Antibody design against sporulation initiation phosphotransferase F

The target is sporulation initiation phosphotransferase F from Nitrososphaeria, and the binder is an antibody Fv.

Target sequence: MSSSSDKSIIIVDDEIELADLFKEFLKKEGFNAISFTDPIMALEYFRETSGKHSLIITDMRMPDINGIDLAKNIREINNEIKIFLMTAFDAKDLKDHENFKIARIDRIIQKPIRFPDLREMINDAWKK

Starting binder: VH: EVQLVESGGGLVQPGGSLRLSCAASGFTFSRKNMNWVRQAPGKGLEWVGQIMSKDLGSTTHYAESVKGRFTISRDDSKNSLYLQMNSLKTEDTAVYYCARGFSSLFIISYWGQGTTVTVSS VL: DIVMTQTPLSLSVTPGQPASISCKSSQSRLHNGDNTFRNWVLQKPGQSPQRLIYEYSIRASGVPDRFSGSGSGTDFTLKISRVEAEDVGVYYCMQSSPTSTFGQGTKLEIK

The site combines a helix bearing Glu17, Leu18, Leu21 and Lys28, a stretch from Lys111 to Phe115, and a charged patch of Asp14, Glu15, Asp59 and Arg61. Target residues have no prefix, while H: and L: mark the binder's heavy and light chains, each numbered sequentially. All structures and outcomes here come from computed predictions, not measurements. Each variant is compared with the reference, the best design so far.

We begin with tyrosine in place of L:Phe37, a CDR-L1 residue resting against Phe115. The change raises predicted affinity and is carried forward. The tyrosine hydrogen-bonds to the backbone of Ile113, so its added hydroxyl probably helps anchor the loop.

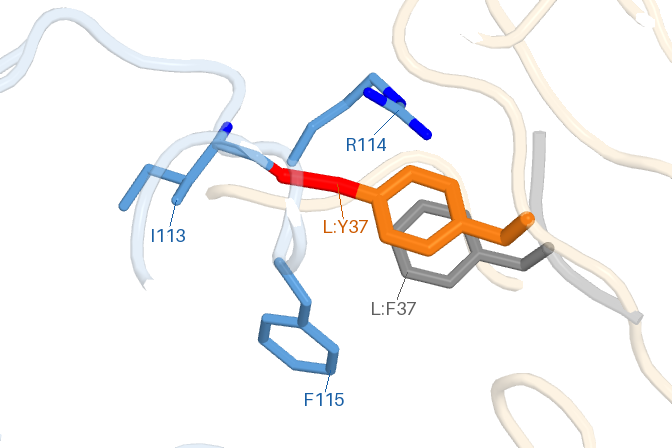
Tyrosine (orange) in place of L:Phe37 (gray), with target residues Ile113, Arg114 and Phe115 (blue). Only one of the repeated predictions is pictured each time, with dashes for its possible hydrogen bonds; the text counts only contacts that most of the models share.

Next comes lysine in place of H:Phe102, which lies in CDR-H3 against Glu17, Leu18 and Leu21. This is predicted to be a far poorer binder than the reference, and it is dropped. No reliable pose emerges, possibly because a charge is costly to bury against leucines.

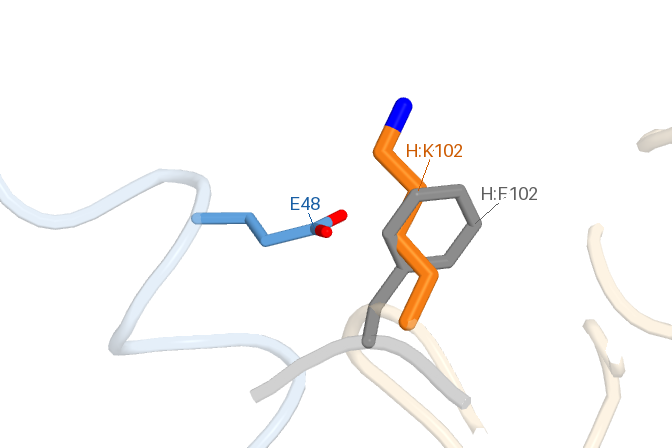
Lysine in place of H:Phe102, with the reference binder overlaid on the variant's pose and target Glu48 drawn.

Now consider isoleucine in place of H:Phe102, facing the same helix. Predicted binding is about unchanged, so phenylalanine stays. Isoleucine touches the same residues, although contacts shift elsewhere. The position seems to need hydrophobic bulk, which need not be aromatic.

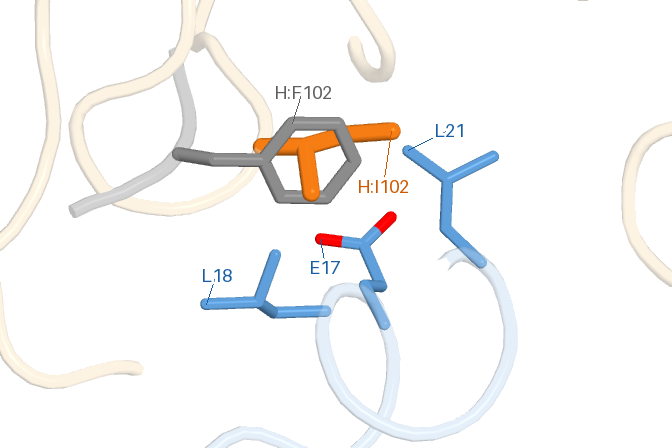
Isoleucine in place of H:Phe102, with target Glu17, Leu18 and Leu21.

Another variant has alanine in place of H:Leu56 and valine in place of H:Ser104. The CDR-H2 leucine touches Ala88 and Lys111, while the CDR-H3 serine touches Lys111 and shares a backbone hydrogen bond with Ile113. In the prediction, this looks like a large step backward, and neither change is kept. The pose is uncertain. Alanine may leave a gap or valine may crowd the backbone pairing, but we cannot separate their effects.

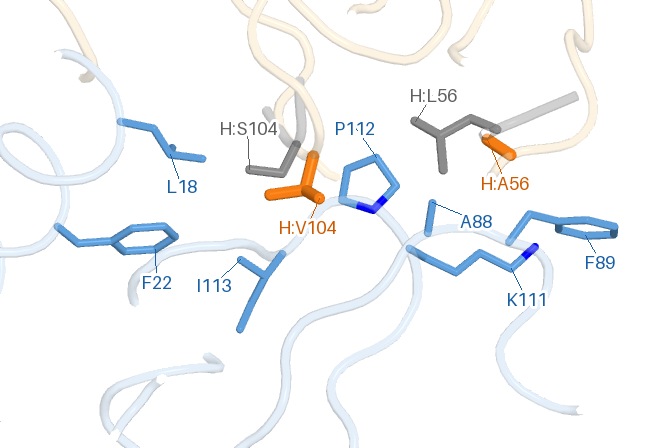
Alanine in place of H:Leu56 and valine in place of H:Ser104, with target residues including Ala88, Lys111 and Ile113.

Take arginine in place of H:Asp55, together with isoleucine in place of H:Leu105. The CDR-H2 aspartate forms a salt bridge with Arg61, and the CDR-H3 leucine sits among Leu18, Ile113 and Phe115. The variant is expected to bind much less strongly and is set aside. Its placement is unreliable. Repulsion between the new arginine and Arg61 is plausible, though isoleucine's different branching could also contribute.

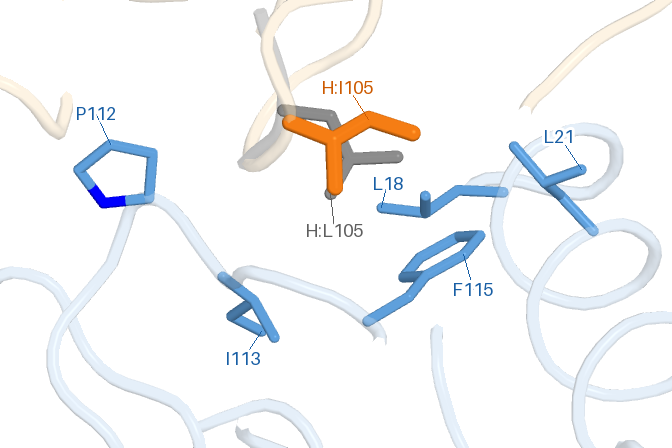
Isoleucine in place of H:Leu105, with target residues including Leu18, Ile113 and Phe115.

We turn to tryptophan in place of L:Ile58, in CDR-L2, where isoleucine meets Leu21, Glu24, Phe25 and Lys28. The result is modelled as a far looser binder, so the reference stands. There is no dependable pose to inspect, but the large indole may not fit against the helix.

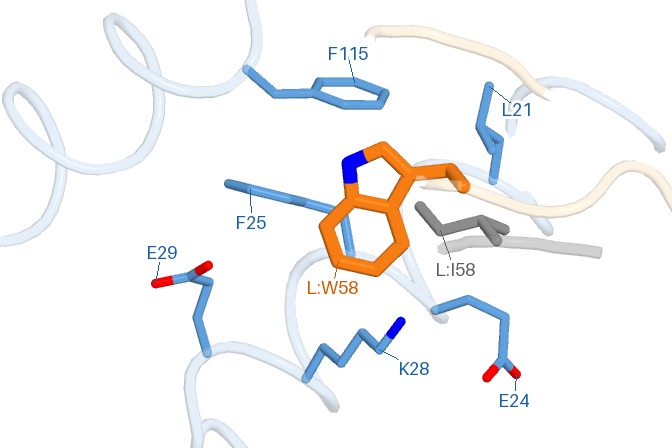
Tryptophan in place of L:Ile58, with target residues including Leu21, Glu24, Phe25 and Lys28.

The next variant has phenylalanine in place of H:Leu56 and glutamine in place of L:Ser57. The leucine contacts Ala88 and Lys111, and the CDR-L2 serine contacts Lys28. Together the changes raise predicted affinity, and both enter the reference. Each position keeps its partners, while L:Ile58 loses Glu24 and Lys28. The larger side chains may fill space better, but neither can be credited alone.

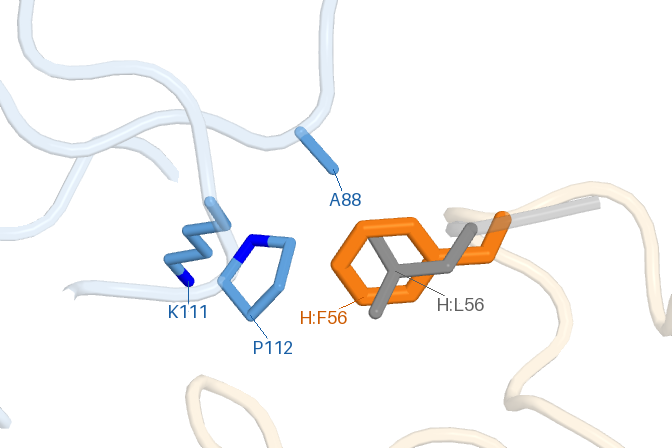
Phenylalanine in place of H:Leu56, with target Ala88, Lys111 and Pro112.

Consider lysine in place of H:Tyr110, a CDR-H3 residue that leans on Glu17 and hydrogen-bonds to it. This is predicted to be a poorer binder, and tyrosine stays. Lysine forms a salt bridge with Glu17, but L:Arg51 loses its own. The change may merely exchange one bridge for another while giving up the ring's packing.

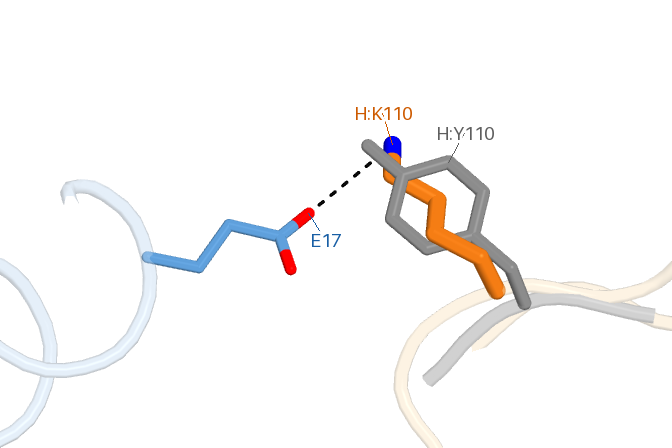
Lysine in place of H:Tyr110, with target Glu17.

In CDR-H1 we have arginine in place of H:Lys32, which in the reference lies against Glu15. Predicted binding is improved, and the change is kept. Arginine retains the contact and adds a salt bridge to Glu15, though that alone does not establish the cause of the gain.

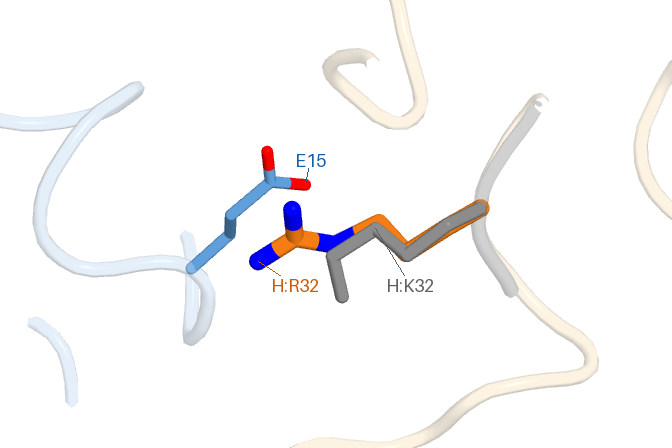
Arginine in place of H:Lys32, with target Glu15.

Next are phenylalanine in place of H:Ser103 and phenylalanine in place of L:Gln57. The CDR-H3 serine hydrogen-bonds to Glu15 through both backbone and side chain, and the glutamine touches Lys28. As modelled, this looks like a major setback, and both changes are discarded. No trustworthy pose results. A ring at H:103 would forfeit the hydroxyl's bond and might crowd Glu15, but either change could be responsible.

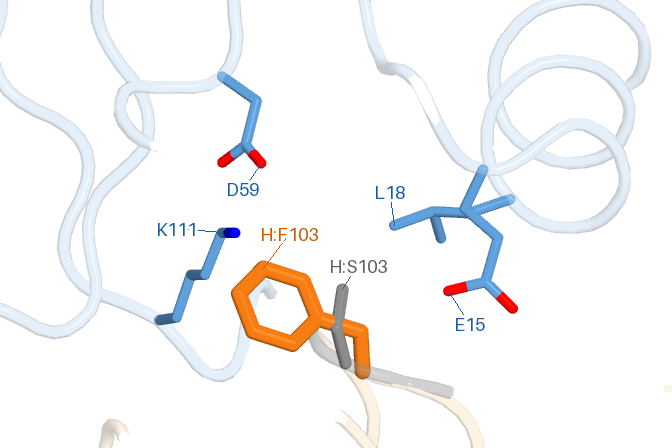
Phenylalanine in place of H:Ser103, with target Glu15, Leu18, Asp59 and Lys111.

Now take valine in place of H:Leu105, with glycine in place of L:Ser97. The leucine contacts Leu18, Ile113 and Phe115, whereas the CDR-L3 serine has no lasting contact with the target. The variant is expected to bind more strongly and becomes the reference. Valine keeps the same partners and glycine gains none, so the contacts do not explain the improvement or show which change matters.

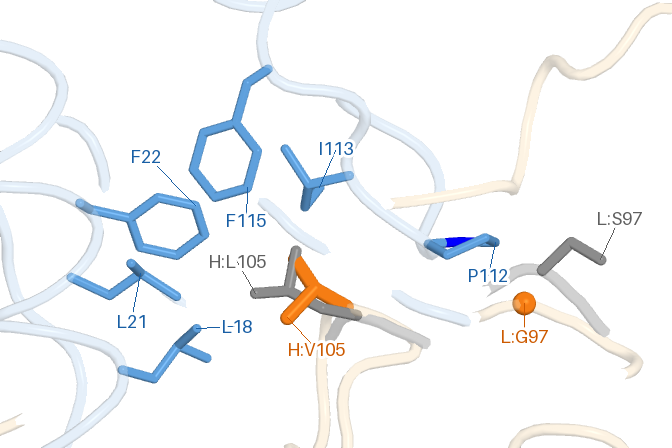
Valine in place of H:Leu105 and glycine in place of L:Ser97, with target residues including Leu18, Ile113 and Phe115.

Another pairing is leucine in place of H:Arg31 and phenylalanine in place of L:Asp34. The CDR-H1 arginine bridges to Asp14 and Asp59 and hydrogen-bonds to the Arg61 backbone, despite the nearby positive charges of Arg61 and Lys111. The CDR-L1 aspartate has no regular target partner. The result is computed to be a far looser binder and is rejected. Leucine only grazes Arg61, while phenylalanine reaches Pro112 and Arg114. The lost polar network probably outweighs the new packing, although the changes are not tested separately.

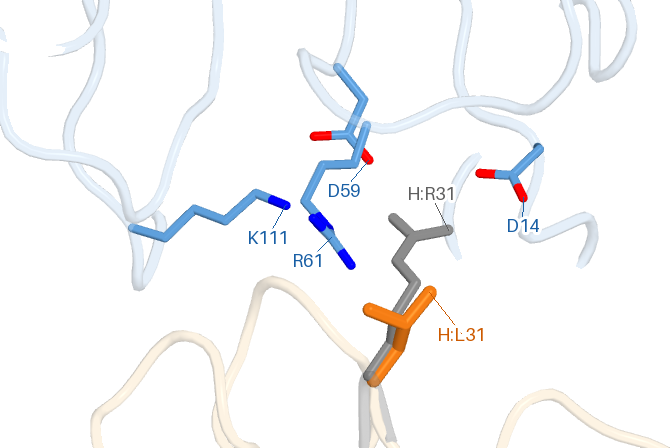
Leucine in place of H:Arg31, with target Asp14, Asp59, Arg61 and Lys111.

Then comes proline in place of H:Phe102, with alanine in place of L:Thr36. The phenylalanine covers Glu17, Leu18 and Leu21, and the CDR-L1 threonine's backbone hydrogen-bonds to Arg114. These changes sharply lower predicted affinity and are not kept. Proline misses Leu21, alanine loses Arg114, H:Val105 leaves Ile113 and Phe115, and the bridge from L:Arg51 to Glu17 breaks. Proline may reshape CDR-H3, though alanine may share the blame.

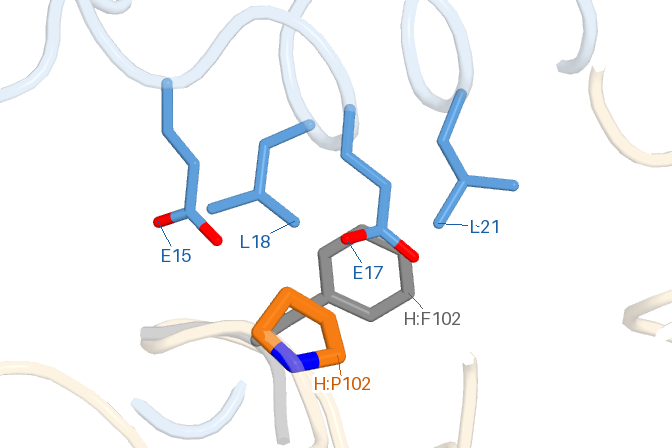
Proline in place of H:Phe102, with target Glu15, Glu17, Leu18 and Leu21.

In the framework, consider tryptophan in place of L:Tyr54, which touches Leu21. The prediction puts this on par with the reference, and tyrosine stays. Tryptophan also touches Leu21, suggesting that either ring serves.

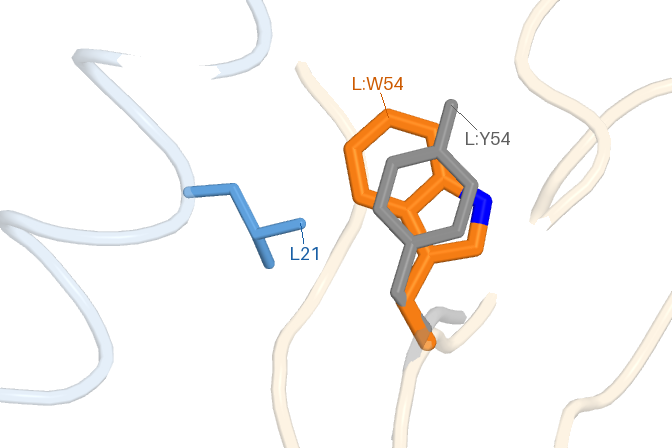
Tryptophan in place of L:Tyr54, with target Leu21.

We return to CDR-H1 for glycine in place of H:Arg32, the salt-bridge partner of Glu15. Predicted binding is about unchanged, and arginine stays. Glycine makes no persistent contact, but H:Arg100 now bridges to Glu15 and H:Tyr110 hydrogen-bonds to Glu17. These residues may compensate, making the bridge from H:32 dispensable.

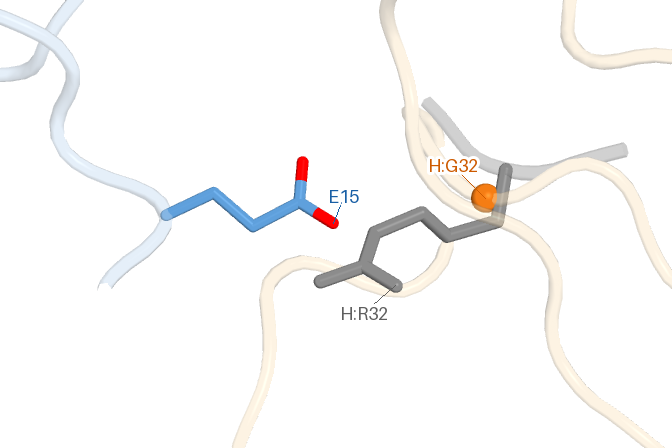
Glycine in place of H:Arg32, with target Glu15.

The best design carries H:Arg32, H:Phe56, H:Val105, L:Tyr37, L:Gln57 and L:Gly97. It is predicted to bind far better than the starting binder, with a confidently modelled interface.

Final binder: VH: EVQLVESGGGLVQPGGSLRLSCAASGFTFSRRNMNWVRQAPGKGLEWVGQIMSKDFGSTTHYAESVKGRFTISRDDSKNSLYLQMNSLKTEDTAVYYCARGFSSVFIISYWGQGTTVTVSS VL: DIVMTQTPLSLSVTPGQPASISCKSSQSRLHNGDNTYRNWVLQKPGQSPQRLIYEYQIRASGVPDRFSGSGSGTDFTLKISRVEAEDVGVYYCMQSGPTSTFGQGTKLEIK

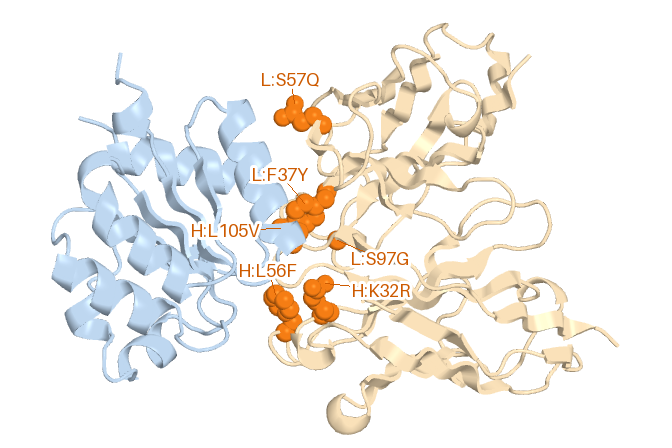
The final complex, with the target pale blue, the binder pale orange and side chains that differ from the start as orange spheres.

What does this target want? The predictions favor a hydrophobic center: phenylalanine or isoleucine at H:102 against Leu18 and Leu21, an aliphatic residue such as valine at H:105 against Ile113 and Phe115, and isoleucine at L:58. Around it, they favor tyrosine at L:37 to bond with the Ile113 backbone, and they accept tyrosine or tryptophan at L:54. Paired changes suggest, less directly, arginine at H:31 for the target's aspartates, aspartate at H:55 for Arg61, small hydrogen-bonding residues at H:103 and H:104, and H:Phe56 together with L:Gln57. At H:32, arginine is favored over lysine, but glycine does about as well as arginine.

The predictions disfavor lysine at H:102 or H:110 and tryptophan at L:58. With less certainty, they also argue against proline at H:102, added bulk at H:103 or H:104, and removing or reversing the charges at H:31 and H:55.